Substitutions in a nanobody against a bacilliredoxin

The target, a BrxA/BrxB family bacilliredoxin from Rhodohalobacter: MQFGFGVGPDTSWMREELTDLGVEELKTPEDVDRIMKEYNQGTMLMVINSVCGCAAGNARPAVGLSLEKAENKPNHMVTVFAGQDKEATARAREYFSEYPPSSPAFAFFVDGEIKAMIPRHRIEGRTKEEVAEDLLMVYNAFSGEDAE

The starting nanobody: QVQLQESGGGLVQAGGSLRLSCAASGNTDEIFSIGWYRQAPGKERELVASINTFYIPHYADSVKGRFTISRDNAKNTVYLQMNSLKPEDTAVYYCAATLNKKLIKREITEEDMDYWGQGTQVTVSS

A model of the two together, with the target as the first chain:
């Protein structure tokens, strides 16, 4: 069954849940490389998006909740879509290859270096409020006065 | 409910390297932070390094740049890579874990640990 006219499965709403929050989509390996070079100062949240129910029910809603409550928001927010934009996702994972592949997940960079990972097992089986609490902990750990 | 088993200790010459492992079993999904303390003869036990469920590490000043902590969730194991070892690193090294989610930024103390391993001896000869 087609999702939408002449295209594959409709993932637009899953992308829009993040882009409506100001999260920048990275659809190609070149997008990933450019962003890693451009956003190599300050903090960056990378959302590893997924079609799964725990992304829909927990991970993506938790981003919105975390931004509503955050005192220390990331300077930059980006996303790769695991299973959809496979080459971009694979390239992004090369920047944190010491961590097992996980989706949905959150990778957090400080000055261009991976500093924290919220893996699937911290998302699946949890409420969006609990996942947002994890995100807030990460944002706060790398705020200016608390980063050390 | 959580058990911690250390391995990898031993005798090494100054300047050498060792890697400690801490294997966790039981209700490991509840572990928020896991790490290493050490106790030298006649001294109080001190934090060496810890890593939390978000892979955020913390190090004692005395080991920064020489020791690296890492975590493999698939194996429920934490590793401490110890390079450029000095005689003053000689101690019993204990793996310890806590469930306390509020320890990301504040100093983790011995009293915050909920579980302890049995310890492994590291001896650095001059």
């Amino acid at each position: 069954m087609q999702f939408g006219f002449g295209v594959g499965p409709d993932t637009s709403w899953m992308r829009e849940e993040l882009t409506d929050l100001g999260v920048e989509e990275l659809k190609t390996p070149e997008d990933v490389d450019r962003i890693m070079k451009e956003y190599n100062q300050g903090t960056m949240l990378m959302v590893i998006n997924s079609v799964c129910g725990c992304a829909a029910g927990n991970a993506r809603p938790a981003v919105g909740l975390s931004l509503e409550k955050a005192e220390n928001k990331p300077n930059h927010m980006v996303t790769v879509f695991a299973g959809q934009d496979k080459e971009a996702t694979a390239r992004a994972r090369e920047y944190f290859s010491e961590y097992p592949p996980s989706s949905p997940a959150f990778a957090f960079f400080v000055d261009g270096e991976i500093k924290a990972m919220i893996p699937r097992h911290r998302i699946e089986g949890r409420t969006k409020e609990e996942v947002a609490e994890d995100l807030l902990m990460v944002y706060n750990a790398f705020s200016g006065e608390d980063a050390e | 409910q959580v058990q911690l088993q250390e391995s990898g200790g031993g005798l090494v010459q100054a300047g050498g390297s060792l890697r400690l492992s801490c294997a966790a079993s039981g209700n490991t999904d509840e572990i928020f932070s896991i790490g290493w303390y050490r106790q030298a003869p006649g001294k109080e036990r001190e934090l060496v390094a810890s890593i939390n469920t978000f892979y955020i590490p913390h190090y004692a000043d005395s080991v920064k740049g020489r020791f690296t902590i890492s975590r493999d969730n698939a194996k429920n194991t934490v590793y401490l890579q110890m390079n450029s070892l000095k005689p003053e690193d000689t101690a019993v090294y204990y793996c310890a874990a806590t469930l306390n989610k509020k320890l990301i930024k504040r100093e983790i103390t011995e009293e915050d640990m909920d579980y302890w391993g049995q310890g492994t001896q590291v001896t650095v000869s001059s």

Numbering is sequential along each chain. The target site spans a strand (Lys115 to Ile118), a helix face (Asp134, Met137, Val138, Ala141, Phe142) and loop residues (Tyr99, Pro100, Pro119, His121, Arg122, Asp146 to Glu148). All structures and outcomes here come from computer prediction, with nothing measured in a lab. The starting nanobody, the initial running best, has no reliably predicted pose.

Trial 1 makes F54N and I56E in CDR2 and K101Q in CDR3, and the modelled interface deteriorates. Two hydrophobic side chains turn polar and a positive charge goes. With no dependable pose before or after, contacts cannot explain the result.

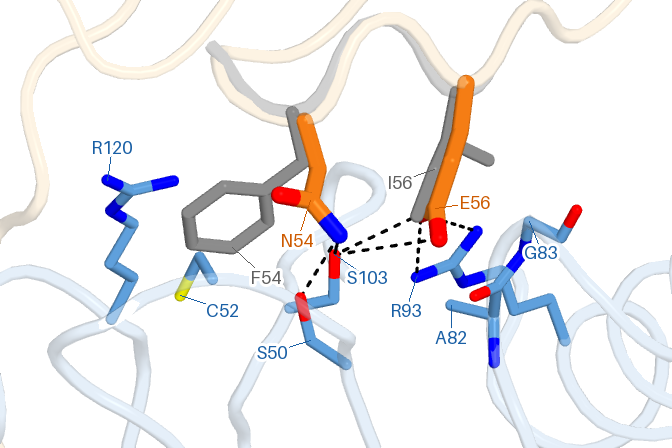
F54N and I56E near target Cys52, Ser103 and Arg120, with the old binder overlaid on the new pose; old side chains are gray, new ones orange and target residues blue. The close-ups each come from a single predicted structure, whose polar contacts are dashed; the text goes by what most predictions agree on, which may be fewer bonds.

In trial 2, F32S in CDR1, Y55R in CDR2 and I104V in CDR3 are predicted to weaken binding. The set removes two aromatic rings and trims an aliphatic side chain, and placement stays uncertain.

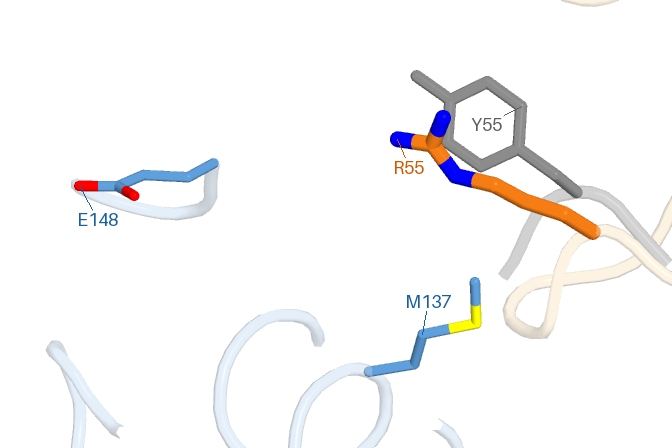
Y55R with target Met137 and Glu148, the old binder overlaid on the new pose.

Trial 3 pairs Y55W with H58N and is predicted to be damaging. CDR2 gains a larger ring at one position and loses a ring at another, without settling on the target.

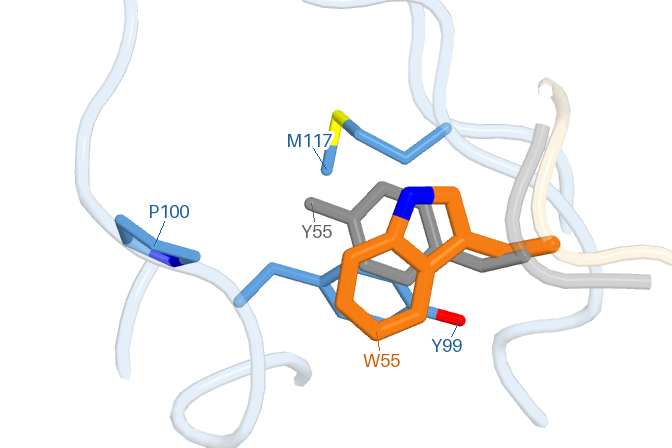
Y55W with target Tyr99, Pro100 and Met117.

With F32Y, T53L and I104M in trial 4, the modelled interface deteriorates. An added hydroxyl, a bulkier CDR2 residue and a more flexible CDR3 side chain leave the pose unresolved.

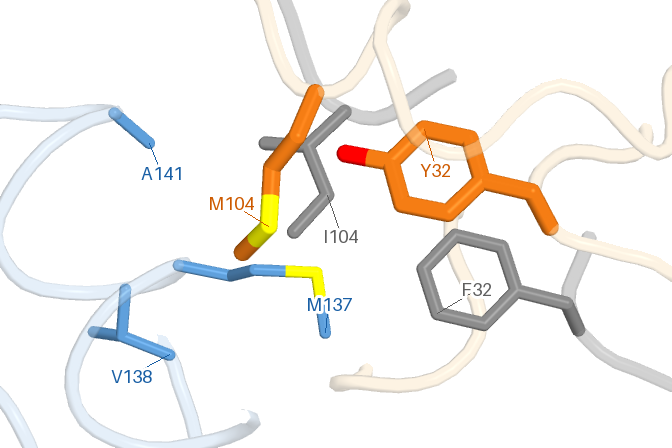
I104M and F32Y with target Met137, Val138 and Ala141.

Trial 5 rewrites the middle of CDR2 with F54W, Y55P and I56R, which is predicted to weaken binding. Proline restricts the backbone and arginine puts charge in a hydrophobic stretch, but neither can be singled out.

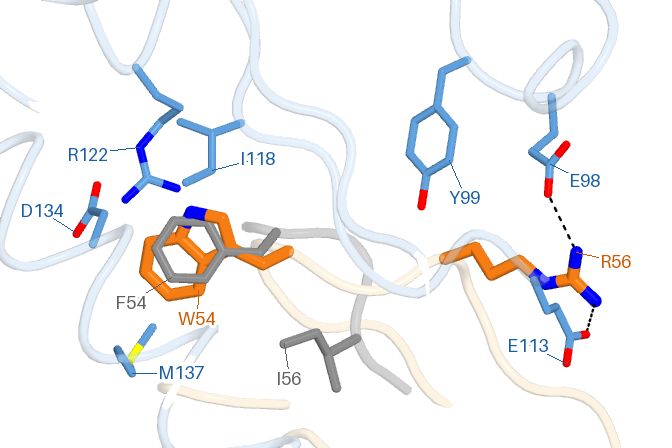
F54W and I56R with target residues including Tyr99, Ile118 and Met137.

F54L, Y55L and K105R, in trial 6, are predicted to be damaging. CDR2 stays hydrophobic but loses both neighbouring rings, while CDR3 keeps its charge. No trustworthy pose emerges.

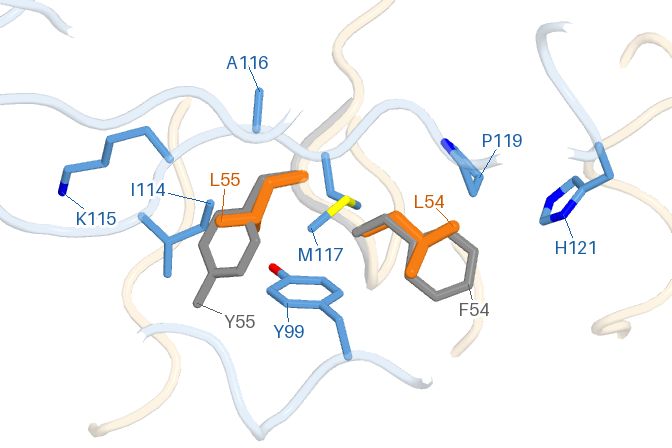
F54L and Y55L near target Tyr99, Met117 and Pro119, the old binder overlaid on the new pose.

Trial 7 combines F54Y, K101R and I104V, and the modelled interface deteriorates. All three are conservative substitutions, and there are no reliable contacts to account for the loss.

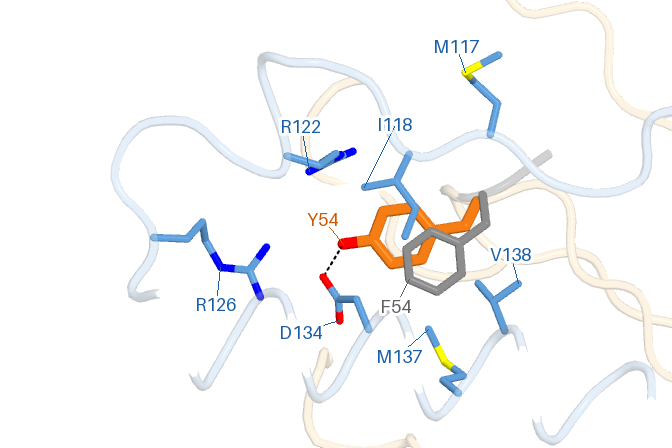
F54Y with target residues including Ile118, Arg122 and Asp134.

In trial 8, F32V, Y55W and I56T are predicted to weaken binding. Tryptophan comes with smaller side chains in CDR1 and CDR2, and the nanobody still has no clear placement.

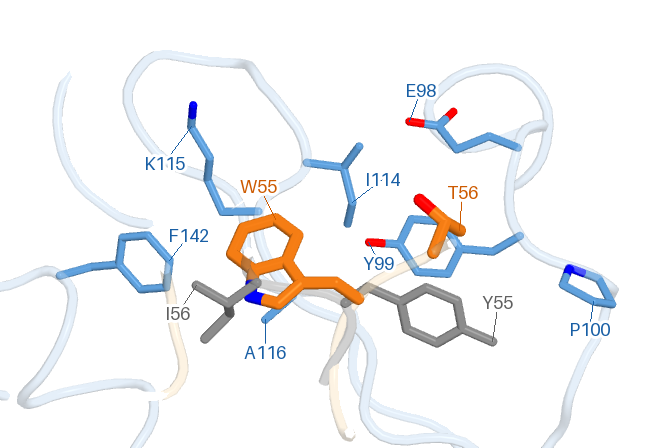
Y55W and I56T with target residues including Tyr99, Pro100 and Phe142.

Trial 9 makes F32L, F54S and I104Y, a set predicted to be damaging. It takes rings from CDR1 and CDR2 and adds one to CDR3, with the pose still undetermined.

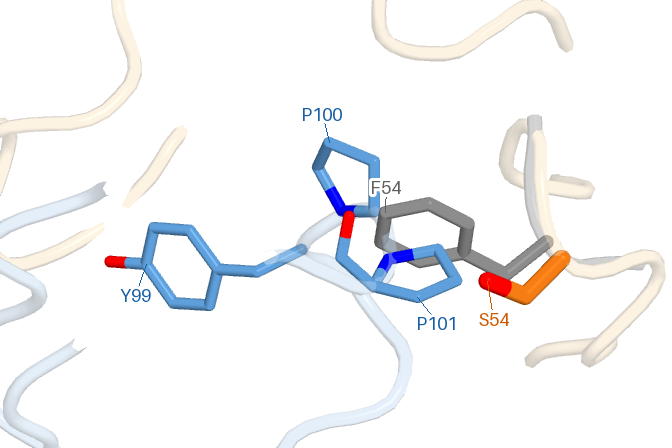
F54S with target Tyr99, Pro100 and Pro101, the old binder overlaid on the new pose.

Trial 10 tests Y55I alone, and the modelled interface deteriorates. This suggests that a branched aliphatic side chain serves position 55 less well than tyrosine, though no firm contacts show why. The starting sequence remains the running best.

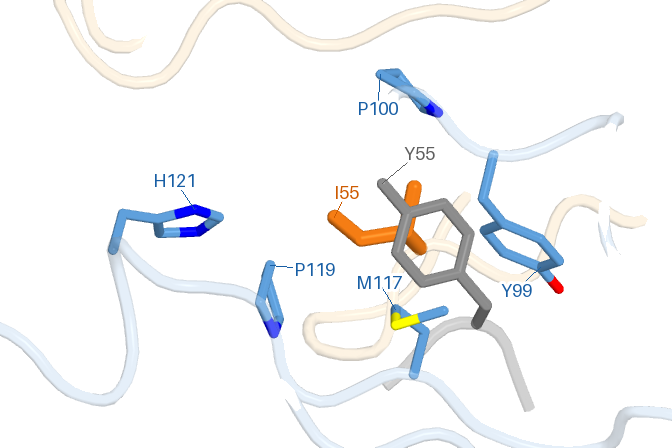
Y55I with target Tyr99, Pro100, Met117, Pro119 and His121.

Trial 11 combines T53V and Y55W in CDR2 with R106K in CDR3, and the modelled interface improves. A defined pose appears. Val53, which has a methyl in place of threonine's hydroxyl, rests against target Arg122. Trp55 lies against target Tyr99, Pro100, Met117 and Pro119, a largely nonpolar patch that plausibly suits a broad ring. Lys106 makes no lasting contact. Y55W also featured in trials 3 and 8 with other partners, so the credit belongs to the combination. All three are carried forward.

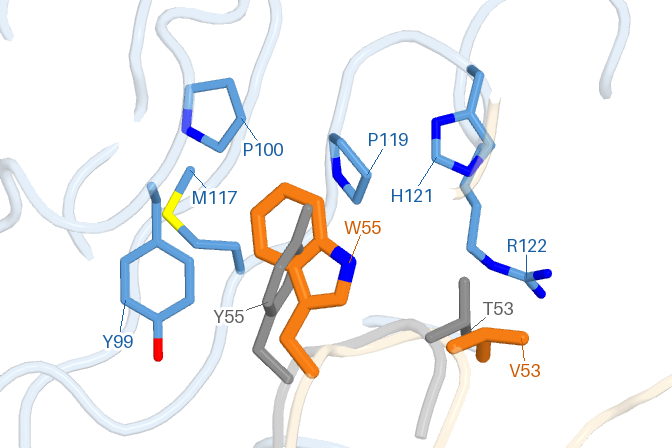
Y55W and T53V with target residues including Tyr99, Pro100, Met117 and Arg122.

V53A, in trial 12, is predicted to weaken binding sharply. Alanine lacks the methyl groups that valine offers to target Arg122, and the defined pose disappears. Valine's branched shape may supply needed packing, support the CDR2 conformation, or both. Val53 stays.

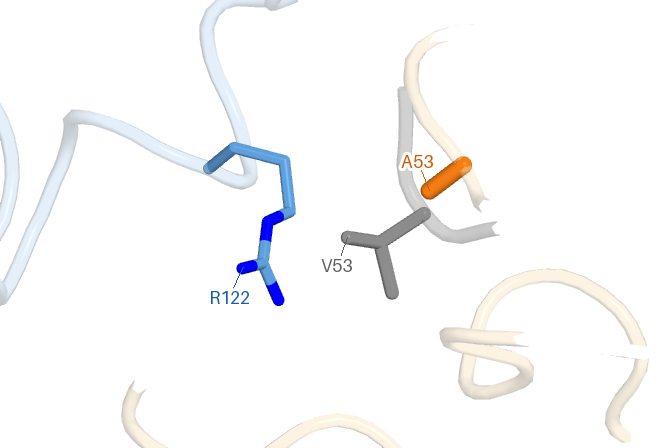
V53A with target Arg122.

Trial 13 makes F54P, K101A and I104Y, and the modelled interface deteriorates severely. In the running best, Phe54 forms a backbone-to-backbone hydrogen bond with target Met117 and nestles among Ile118, Arg122, Asp134, Met137 and Val138. Binder Lys101 touches target Met137, and Ile104 meets Met137 and Ala141. The variant has no reliable pose. Proline lacks both the aromatic ring and a backbone NH, alanine shortens the reach to the helix, and tyrosine may crowd it. Any of these could contribute, and none is kept.

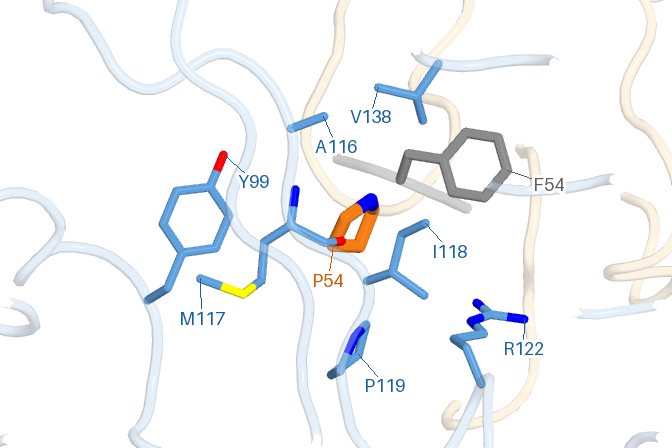
F54P with target residues including Met117, Ile118, Arg122 and Val138.

In trial 14, W55L, K101V and I104Q are predicted to be highly damaging. The pose is lost again. Leucine offers less surface than Trp55 to the patch around target Tyr99 and Pro100, valine is shorter than Lys101, and glutamine brings a polar amide to where Ile104 meets target Met137 and Ala141. Poorer nonpolar packing is a likely cause, though the three effects cannot be separated. The running best is unchanged.

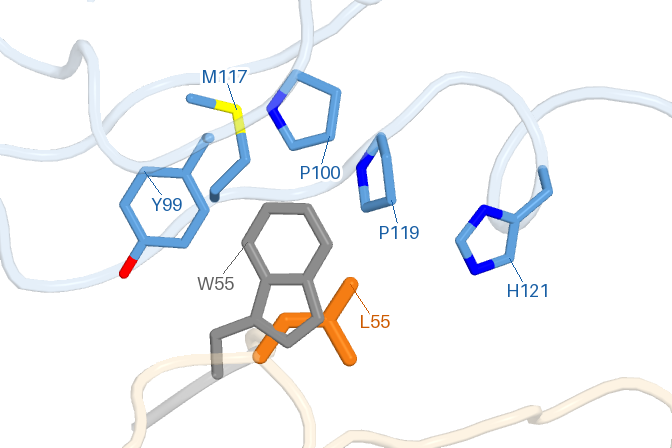
W55L with target Tyr99, Pro100, Met117, Pro119 and His121.

Trial 15 makes P57M in CDR2 and is predicted to strengthen binding. Pro57 has no persistent target contact, whereas Met57 just grazes target Tyr99. Elsewhere, binder Lys105 gains contact with target Phe142, and Trp55 loses contact with target Pro119. Methionine's own contact is so light that the gain may also reflect a small adjustment of the loop once proline's constraint is lifted. Met57 joins the running best.

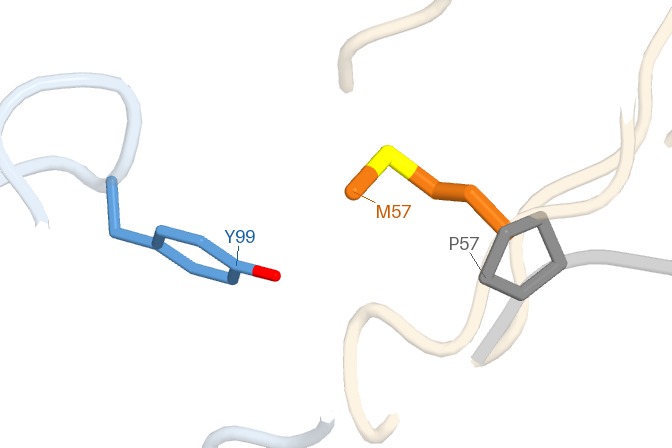
P57M with target Tyr99.

With I34V in CDR1 and K102N and K105R in CDR3, trial 16 is predicted to be advantageous. Positions 34 and 102 have no stable target contact before or after. Arg105, like the lysine it replaces, hydrogen bonds to the backbone of target Ala141 and leans on Ala141 and Phe142. A positive side chain generally suits the exposed carbonyls at a helix end, but these unchanged contacts do not explain the gain. All three are kept.

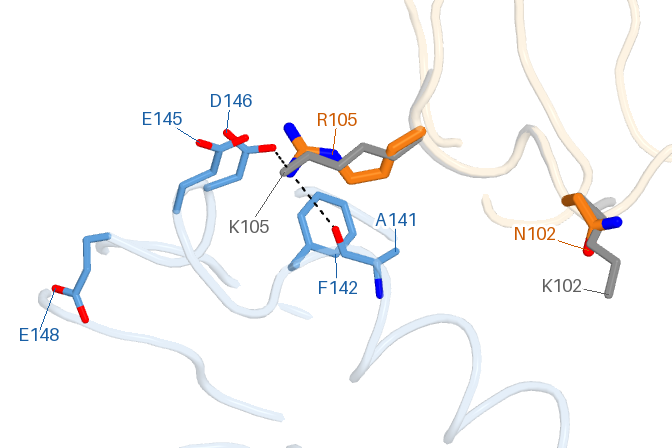
K105R and K102N with target residues including Ala141, Phe142, Asp146 and Glu148.

Trial 17 makes I108L and T109R in CDR3, and the modelled interface improves. Neither position holds a contact with the target in either design. An indirect effect on loop shape or charge is possible, but the cause is unresolved. Both are carried forward.

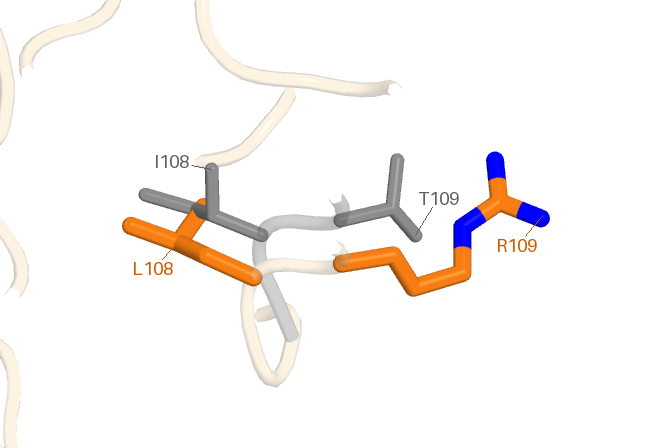
I108L and T109R, with no target residue close enough to be drawn.

The overall best design carries I34V, T53V, Y55W, P57M, K102N, K105R, R106K, I108L and T109R: QVQLQESGGGLVQAGGSLRLSCAASGNTDEIFSVGWYRQAPGKERELVASINVFWIMHYADSVKGRFTISRDNAKNTVYLQMNSLKPEDTAVYYCAATLNKNLIRKELREEDMDYWGQGTQVTVSS

Its modelled interface is confidently placed and greatly improved over the start.

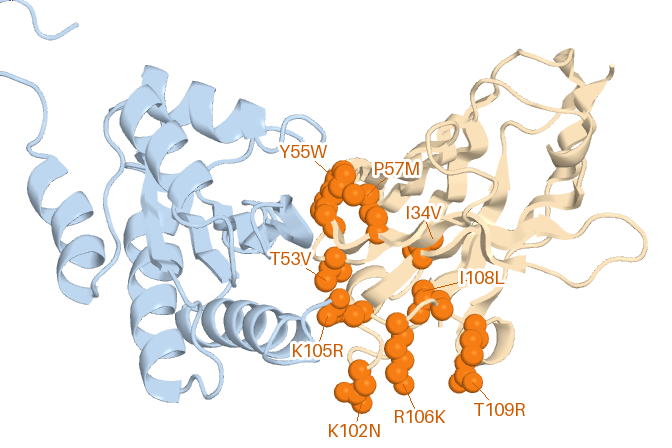
The whole final complex, with the target pale blue, the binder pale orange and side chains that differ from the start as orange spheres.

For this target, the predictions favor a hydrophobic CDR2 set against the strand and its neighbouring loops. Phe54 is central, with its backbone bonded to target Met117 and its ring between Ile118, Arg122 and the helix. Position 53 prefers valine to alanine beside target Arg122, and this is the clearest isolated requirement. A large aromatic at 55 and methionine at 57 suit the target's Tyr99 region, with Trp55 also covering Pro100. Binder Ile56 meets target Ala116 and Phe142, and framework Asn73 touches target His121.

On the helix, the favored design offers nonpolar surface from Phe32, Lys101 and Ile104 to target Met137, with Ile104 also reaching Ala141. A long, positive side chain fits position 105: in the final model, Arg105 hydrogen bonds to the backbone of target Ala141, Asp146 and Glu148 and also lies against Phe142 and Ala147. The predictions argue against shrinking Val53 or restoring proline at 57. Less certainly, since these were mostly changed in groups, they also argue against removing the rings at 54 and 55, shortening Lys101, or placing a polar or aromatic side chain at 104.